The target is a CdiI immunity protein domain-containing protein from Comamonadaceae, with this sequence: MRFELIDHLTKVYFGQDADILFGETGAEIMASYRESSTPAELAALRAEIADYLGSHDDVEAAFARDFPRDYIPEDFGTSAKQFLDSVLAAVQ

The starting binder is a nanobody of 112 residues: EVQLVESGGGLVQAGGSLRLSCVASGISIIGYRMAWYRQPPGNERDWVATIGSLNTRYADSVKGRFTVSRDNAKNTLYLQMNSLEPEDTATYYCWDPQRKIWGQGTLVTVSS

Here is the predicted structure of the unmutated complex.
Amino acid sequence: MRFELIDHLTKVYFGQDADILFGETGAEIMASYRESSTPAELAALRAEIADYLGSHDDVEAAFARDFPRDYIPEDFGTSAKQFLDSVLAAVQ
Amino acid sequence: EVQLVESGGGLVQAGGSLRLSCVASGISIIGYRMAWYRQPPGNERDWVATIGSLNTRYADSVKGRFTVSRDNAKNTLYLQMNSLEPEDTATYYCWDPQRKIWGQGTLVTVSS
Repeated sequence: MRFELIDHLTKVYFGQDADILFGETGAEIMASYRESSTPAELAALRAEIADYLGSHDDVEAAFARDFPRDYIPEDFGTSAKQFLDSVLAAVQ
Repeated sequence: EVQLVESGGGLVQAGGSLRLSCVASGISIIGYRMAWYRQPPGNERDWVATIGSLNTRYADSVKGRFTVSRDNAKNTLYLQMNSLEPEDTATYYCWDPQRKIWGQGTLVTVSS
């Protein structure tokens, strides 16, 4: 799967029970993601997001179709672009 | 083979204590978020506690009475349960949310 890391992030870390398992805010959830990630894994996620953003003319439609989220924390916004930018900022 | 195996459940009187263990095999739990859930008889599975590298969280109903910990050398997650109440009667499960692995469960019965 080309976007396996984005898929794992959205389905596990922003899935069911995300707020009690990983954190109440997007920032807290991404801190949990970093806890179990190496620098190489974080770099791979950044590269995958850049590839996703560069591969779609309508990122909002593509992301909503491909990676629906059960948990949408307020600090990461509601759009796909806002979400992906916030993830990028958290894994710099 | 990957599995999580809980033990330490049993019958205890109200006010008593138990320590549950969850031994992981085939995977390391070091550096991974782990959780305890419980399923009271005839009810849905409820969250109890989560342990990460930096923080630990508890459901309000167990805060101050239960403590989650781990022993990295033994690849084992613990739940220390003190001041047990009849409402704590349940099957207790450990859960690896990142890899989506449940343990088999261990039954705790708290008599009044």

The site is mostly helical. The target's helices offer the nonpolar Val12, Ile20, Leu21 and Phe22, the polar His8, Tyr13, Ser32 and Ser36, and the acidic Asp19 and Glu35. Its loops add two more acids, Asp17 and Glu24.

All structures and changes in binding here are computed, not measured. Numbering runs sequentially along each chain, without an antibody scheme. Each variant is built on and compared with the reference, the best design so far. The first reference is the starting nanobody, which has no reliable modelled position on the target.

## Variant 1: R33S+S53G+L54Q

R33S+S53G+L54Q leaves the nanobody a far stronger predicted binder, now with a defined pose. In CDR1, Ser33 replaces a long arginine, hydrogen bonds to the backbone of target Leu21 and rests against target Phe22. In CDR2, the backbone of Gly53 hydrogen bonds to target Glu35, while Gln54 makes no lasting contact.

Smaller residues at 33 and 53 may let the loops approach the target, though no single substitution can be credited. All three carry forward into the new reference.

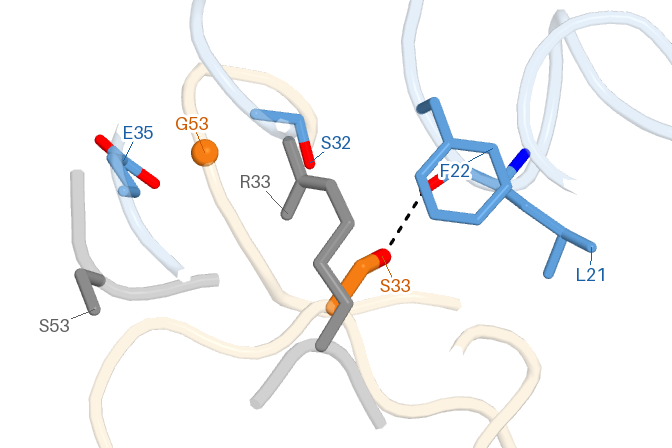
R33S and S53G with target Leu21, Phe22, Ser32 and Glu35; in close-ups, old side chains are gray, new ones orange and target residues blue. Dashes in these pictures mark polar contacts in a single prediction; the description keeps to bonds found in a majority of the models.

## Variant 2: R57V+Q98L

The R57V+Q98L variant is predicted to bind the target far worse. In the reference, Arg57 of CDR2 lies against target Ile20 and forms a salt bridge with target Glu24. Gln98 of CDR3 sits against target Tyr13 and Phe22, its backbone hydrogen bonded to target His8.

The variant cannot be placed reliably, so its contacts are unknown. Valine lacks arginine's reach and charge, a plausible cost, but Leu98 may share the blame. The reference stays.

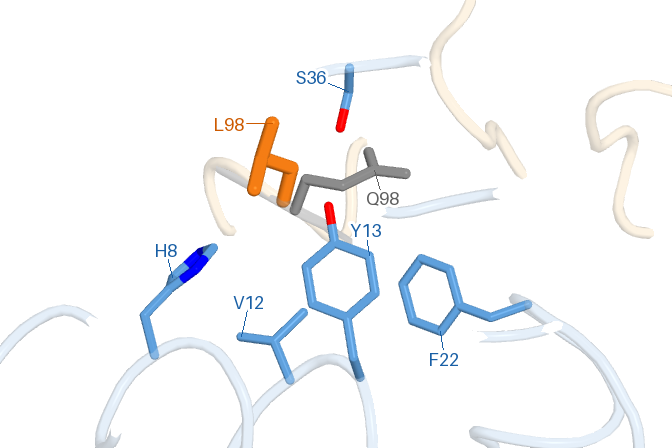
Q98L, laid onto the reference pose, with target His8, Val12, Tyr13, Phe22 and Ser36.

## Variant 3: S33I+T50L+G53H

Consider S33I+T50L+G53H, which greatly worsens predicted binding. All three original residues make hydrogen bonds: Ser33 to the backbone of target Leu21, Thr50 of CDR2 to the backbone of target Ile20, and Gly53 to target Glu35. Thr50 also leans on target Leu21.

Isoleucine and leucine have no hydroxyl to offer the target backbone, and every replacement adds bulk. Either factor could explain why no clear pose remains. None is kept.

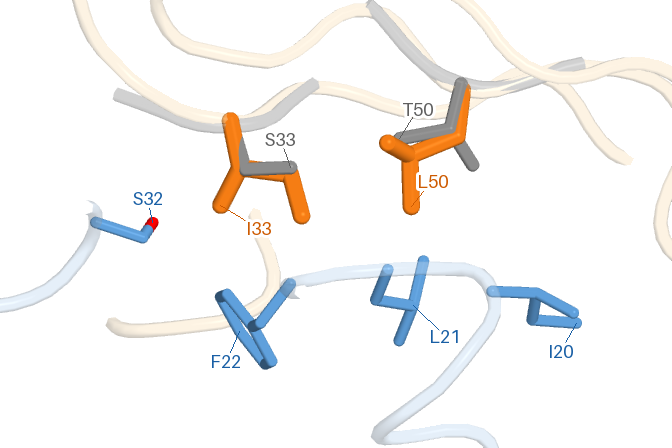
S33I and T50L, laid onto the reference pose, with target Ile20, Leu21, Phe22 and Ser32.

## Variant 4: G31A+Y32W+N55A

Should G31A+Y32W+N55A be made, recognition of the target is expected to deteriorate. In CDR1, Gly31 grazes target Ser32, Glu35 and Ser36, whereas Ala31 grazes only the latter two. Trp32 rests on target Ser36 as Tyr32 does. In CDR2, Ala55 loses the faint contact of Asn55 with target Phe22. These small differences do not clearly explain the decline, and the reference stands.

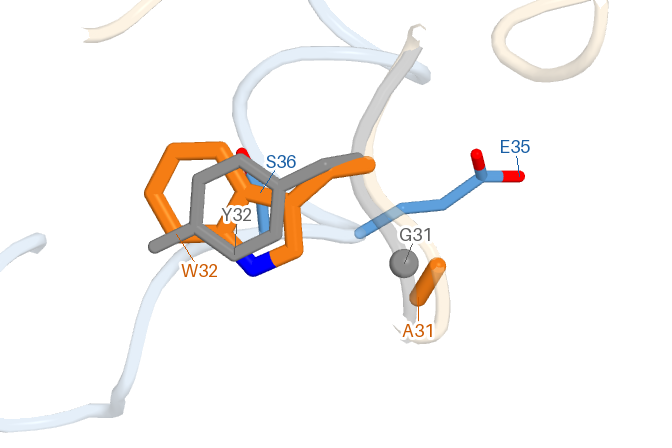
G31A and Y32W beside target Glu35 and Ser36.

## Variant 5: G53T

From what the model says, G53T likely diminishes binding by a wide margin. The backbone hydrogen bond from Gly53 to target Glu35 disappears. Instead, Thr53 hydrogen bonds to target Ser32 and presses against both residues, while binder Gln98 gains hydrogen bonds to target Tyr13 and Ser36.

Added contacts therefore need not mean a better design. Perhaps CDR2 needs a backbone shape or a close approach that glycine allows and branched threonine hinders. Gly53 stays.

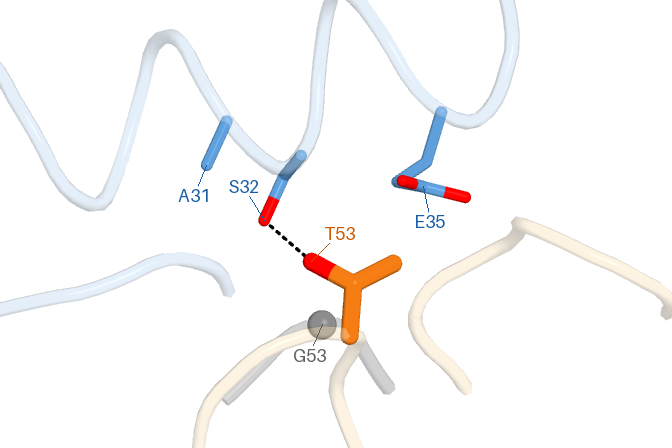
G53T beside target Ala31, Ser32 and Glu35.

## Variant 6: Y32L+A35M

Once Y32L+A35M is introduced into CDR1, binding is expected to fall sharply relative to the reference. Binder Tyr32 lies against target Ser36, and binder Ala35 just reaches target Leu21, but the variant has no dependable pose. A light contact does not guarantee spare room: methionine may crowd the target here, and losing the aromatic ring may also matter. Neither substitution is kept.

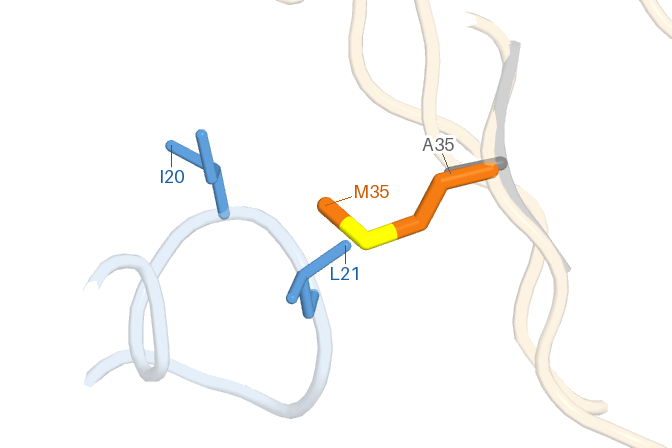
A35M, laid onto the reference pose, with target Ile20 and Leu21.

## Variant 7: A35T+T50S+R57K

A35T+T50S+R57K leaves the nanobody a much weaker binder in the prediction, with no settled placement. The substitutions look mild, but all affect one stretch of the target. Thr35 adds bulk where alanine brushes target Leu21. Ser50 keeps the hydroxyl that bonds to the backbone of target Ile20 in the reference, but loses a methyl that may help cover Leu21. Lys57 keeps a charge suited to target Glu24 but lacks arginine's flat guanidinium group. Their effects cannot be separated, and all are dropped.

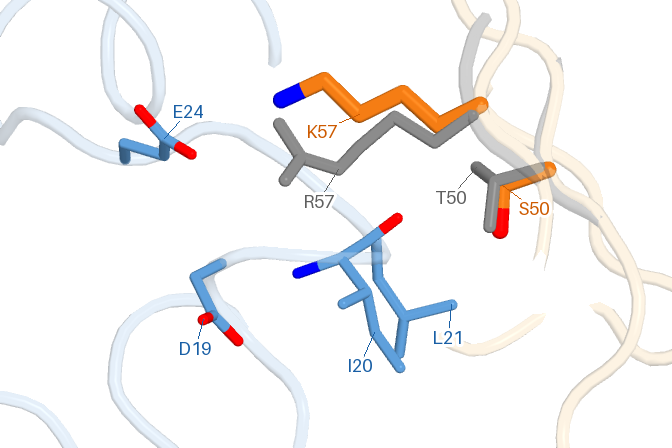
R57K and T50S, laid onto the reference pose, with target Asp19, Ile20, Leu21 and Glu24.

## Variant 8: R57H

The R57H variant binds the target far worse in the model and has no trustworthy pose. This substitution isolates Arg57, which lies along target Ile20 and pairs with target Glu24. Histidine is shorter and mostly uncharged at neutral pH, so length and positive charge probably both contribute here. Arg57 remains.

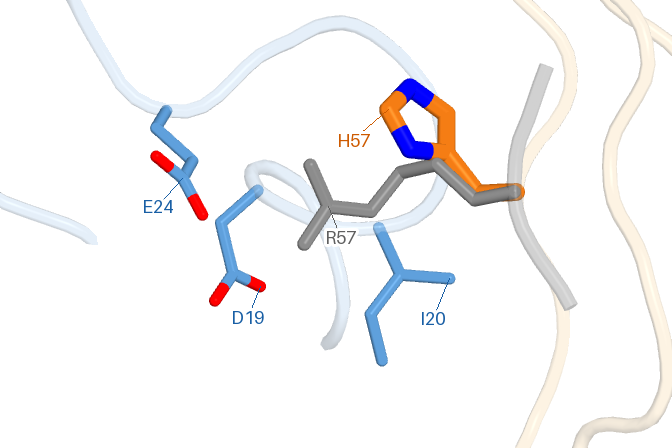
R57H with target Asp19, Ile20 and Glu24.

## Variant 9: G31S+Y32D+S33R

Consider G31S+Y32D+S33R, which is computed to worsen binding severely and leaves the pose uncertain. Ser31 replaces a glycine that only skims the target. Asp32 trades the ring resting on target Ser36 for a negative charge near an acidic surface. Arg33 restores the starting residue where serine fits against target Leu21 and Phe22. Charge repulsion and crowding are both plausible causes. The reference is unchanged.

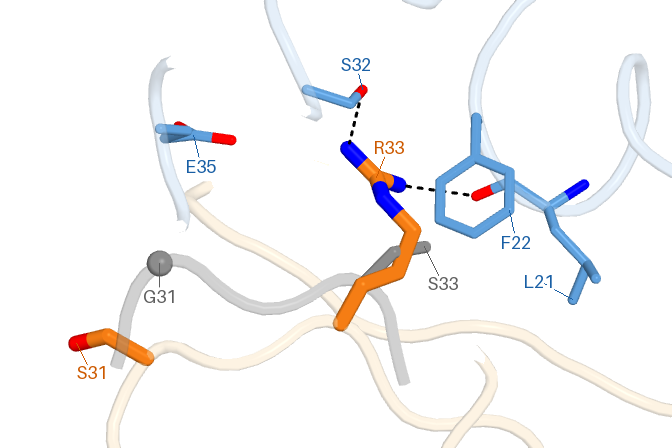
S33R and G31S with target Leu21, Phe22, Ser32 and Glu35.

## Variant 10: G31N

Should G31N be made, recognition of the target is predicted to improve. Where Gly31 only skims target Ser32, Glu35 and Ser36, Asn31 settles against Glu35. A neutral, polar side chain of this length plausibly fills a gap without repelling the carboxylate. Asn31 carries forward into the new reference.

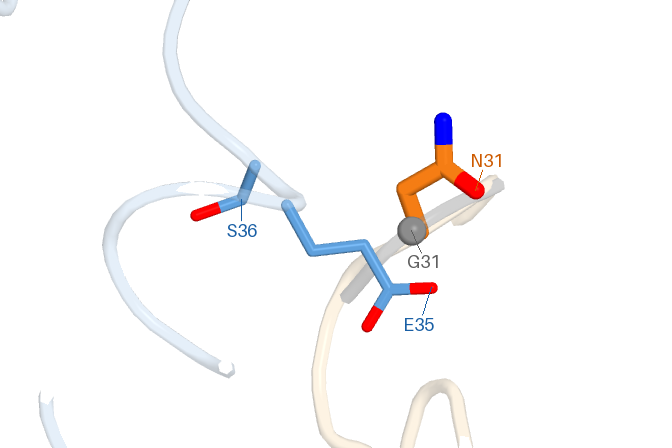
G31N beside target Glu35 and Ser36.

## Variant 11: Y32N+Q54L+R57Y

According to the model, Y32N+Q54L+R57Y likely weakens binding greatly, and no convincing pose emerges. In the current reference, Tyr32 meets target Ser36, Gln54 brushes target Glu35, and Arg57 rests on target Ile20, although its salt bridge is not seen in this structure.

The variant removes the ring at 32, puts a nonpolar residue near an acid at 54 and loses the positive charge at 57. Any of these could contribute, and none is retained.

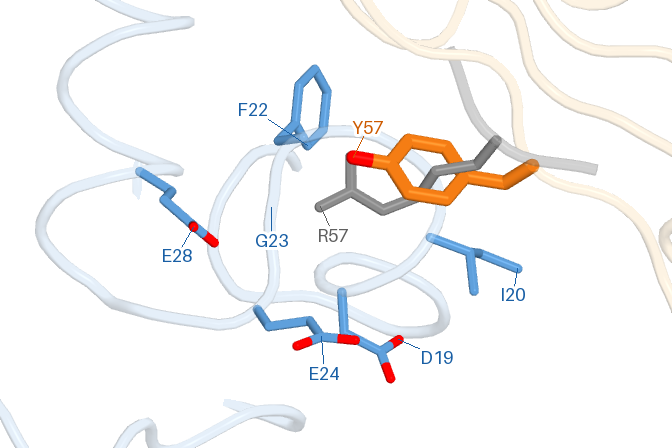
R57Y with target Asp19, Ile20, Phe22, Gly23, Glu24 and Glu28.

## Variant 12: P97L

With P97L in place, binding is expected to drop far below that of the reference. Pro97 of CDR3 nestles against target Leu21 and Phe22, whereas the leucine variant cannot be positioned with confidence. Hydrophobicity alone seems insufficient for this patch. Proline's compact ring probably supplies the fit while also restraining the loop backbone. Pro97 stays.

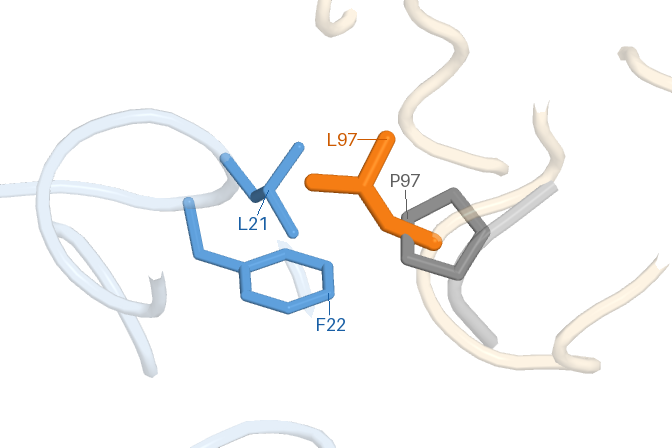
P97L, laid onto the reference pose, with target Leu21 and Phe22.

## Variant 13: Q98D+K100Q

Q98D+K100Q leaves the nanobody a stronger predicted binder. In CDR3, Asp98 keeps the backbone hydrogen bond to target His8 and the packing against target Tyr13. It gives up glutamine's contact with target Phe22 but gains a hydrogen bond to Tyr13. Gln100 sits against target Val12, which Lys100 hardly reaches.

A carboxylate is a good acceptor for a tyrosine hydroxyl, and neutral glutamine may suit a nonpolar valine better than lysine does. Either or both could account for the gain, and both join the reference.

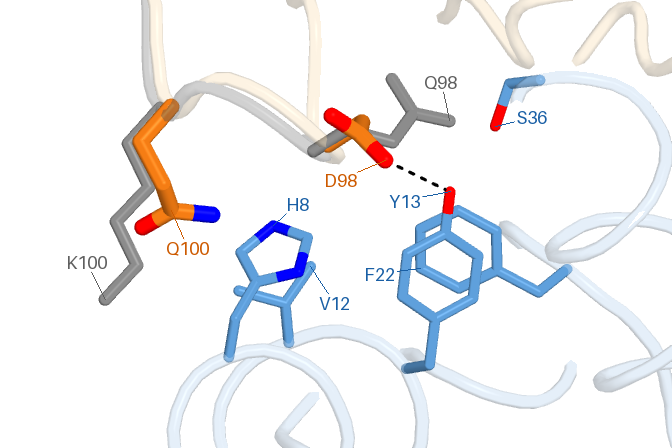
Q98D and K100Q with target His8, Val12, Tyr13, Phe22 and Ser36.

## Variant 14: R57E+D98P+Q100S

The R57E+D98P+Q100S variant is modelled as binding the target far worse, with no reliable pose. Glu57 puts a negative charge where Arg57 pairs with target Glu24. Pro98 removes the carboxylate available to target Tyr13 and constrains the backbone that bonds to target His8. Ser100 may be too short to cover target Val12 as glutamine does. Each is a possible liability, and the reference holds.

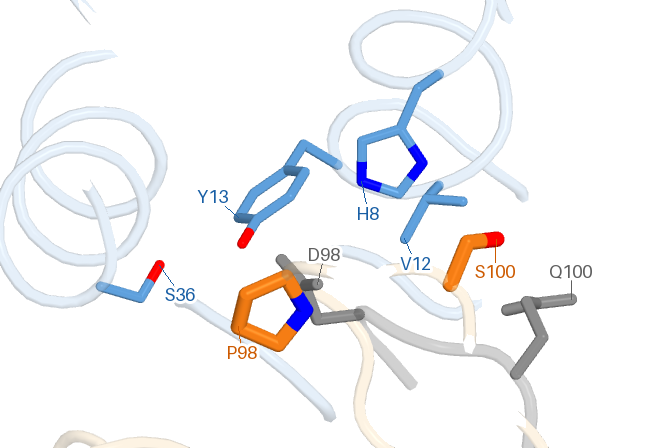
D98P and Q100S with target His8, Val12, Tyr13 and Ser36.

## Variant 15: Y32H+G53S+W95P

Consider Y32H+G53S+W95P, which makes predicted binding much worse. His32 preserves the contact with target Ser36, and Ser53 hydrogen bonds to target Glu35, which Gly53 now only grazes. In CDR3, Pro95 loses the light touch of Trp95 on target Leu21.

Elsewhere, binder Arg57 gains a hydrogen bond to the backbone of target Asp19, and binder Asp98 gains one to target His8. However, Arg57 no longer packs against target Glu24, nor Pro97 against target Phe22. This suggests a shifted interface whose new hydrogen bonds do not repay the lost packing. The variant is set aside.

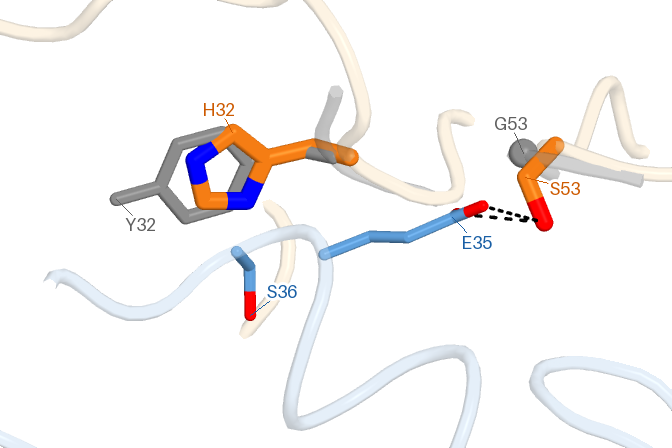
Y32H and G53S beside target Glu35 and Ser36.

## Variant 16: G53T+D98G+Q100K

Should G53T+D98G+Q100K be made, predicted recognition of the target deteriorates steeply. Thr53 makes fuller contact with target Glu35 than glycine does, and Lys100 rests on target Val12 like the glutamine it replaces. Gly98 retains the backbone hydrogen bond to target His8 but loses hold of target Tyr13.

That loss may matter, although G53T alone is very costly in variant 5 and could explain much of the decline. Nothing carries forward.

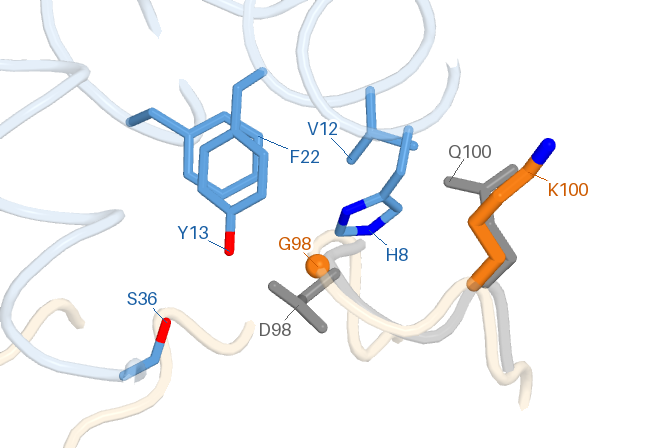
D98G and Q100K with target His8, Val12, Tyr13, Phe22 and Ser36.

## Variant 17: R57K+D98L

From what the model says, R57K+D98L likely reduces binding drastically, leaving the pose unresolved. The side chain of Leu98 cannot replace the hydrogen bond from Asp98 to target Tyr13, and Lys57 may not reproduce arginine's fit against target Ile20 and Glu24. Both residues also appear in earlier unfavorable variants, but neither is tested alone. The reference stays.

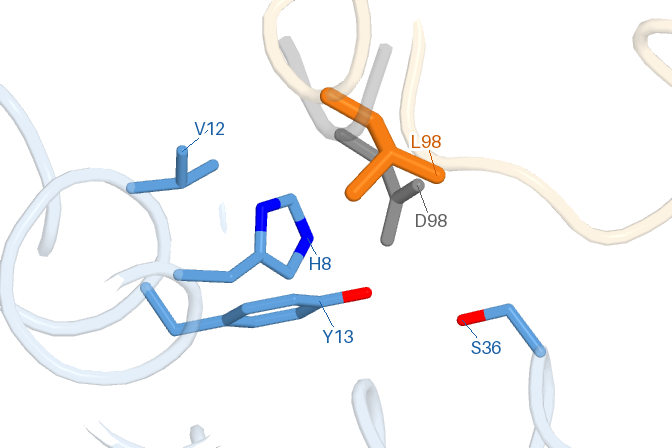
D98L with target His8, Val12, Tyr13 and Ser36.

## Variant 18: N31S+R57H

Once N31S+R57H is made, binding is expected to decrease relative to the reference. Ser31 only brushes target Glu35 and Ser36, whereas Asn31 sits against Glu35. His57 keeps a faint contact with target Ile20 and loses both the packing and the salt bridge with target Glu24.

A pose survives here, unlike with R57H in variant 8, perhaps because the revised CDR3 helps hold the nanobody in place. Neither substitution is adopted.

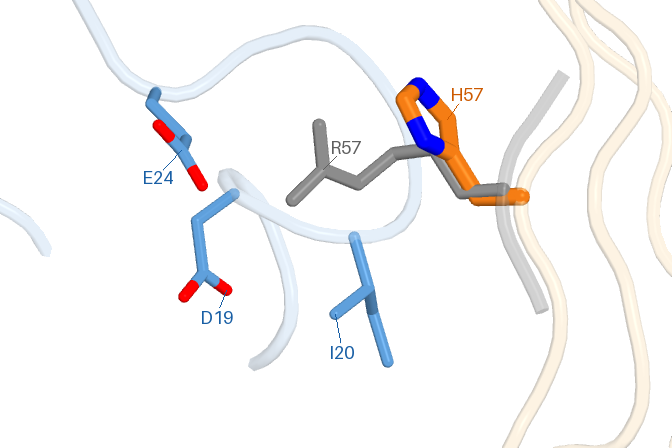
R57H beside target Asp19, Ile20 and Glu24.

## The resulting design

The best design overall is variant 13, which carries G31N+R33S+S53G+L54Q+Q98D+K100Q. It is predicted to bind far better than the start, with a confidently modelled interface.

Its sequence is: EVQLVESGGGLVQAGGSLRLSCVASGISIINYSMAWYRQPPGNERDWVATIGGQNTRYADSVKGRFTVSRDNAKNTLYLQMNSLEPEDTATYYCWDPDRQIWGQGTLVTVSS

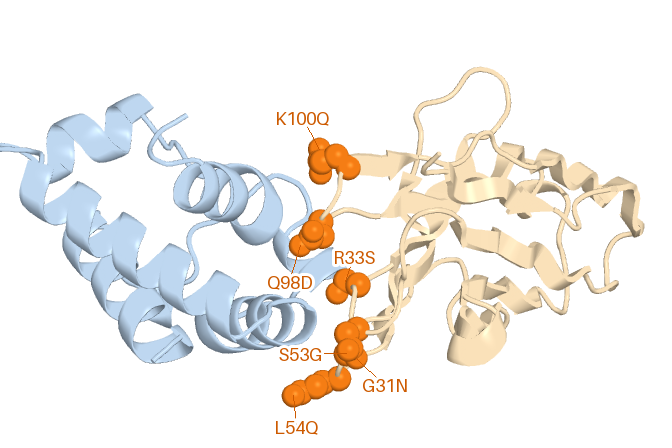
The whole final complex, with the target pale blue, the binder pale orange and side chains that differ from the start as orange spheres.

## What this target wants from a binder

Around target Ile20, Leu21 and Phe22, the predictions favor compact residues that cover the nonpolar side chains and satisfy the target backbone. Binder Ser33 and Thr50 do both, with Ser33 also hydrogen bonding to target Ser32, and Pro97 adds a rigid nonpolar ring. In the binder's framework, Trp47 lies against target Ile20 and Tyr37 hydrogen bonds to target Asp17, though neither is varied.

Beyond that patch, the predictions favor a long, positive Arg57 for target Glu24, a neutral Asn31 against target Glu35, and glycine at binder position 53. In CDR3 they favor Asp98 and Gln100 as a pair, the first bonding to target His8 and Tyr13 and the second covering target Val12. Binder Tyr32 stays against target Ser36, but its contribution is never isolated.

The clearest substitutions to avoid, each unfavorable alone in the model, are G53T, R57H and P97L. Combined variants argue more tentatively against bulk at binder positions 33, 35 and 50, other replacements at 53 or 57, and leucine, proline or glycine at 98. Throughout, the predictions favor preserving the close fit of the loops over adding hydrogen bonds at its expense.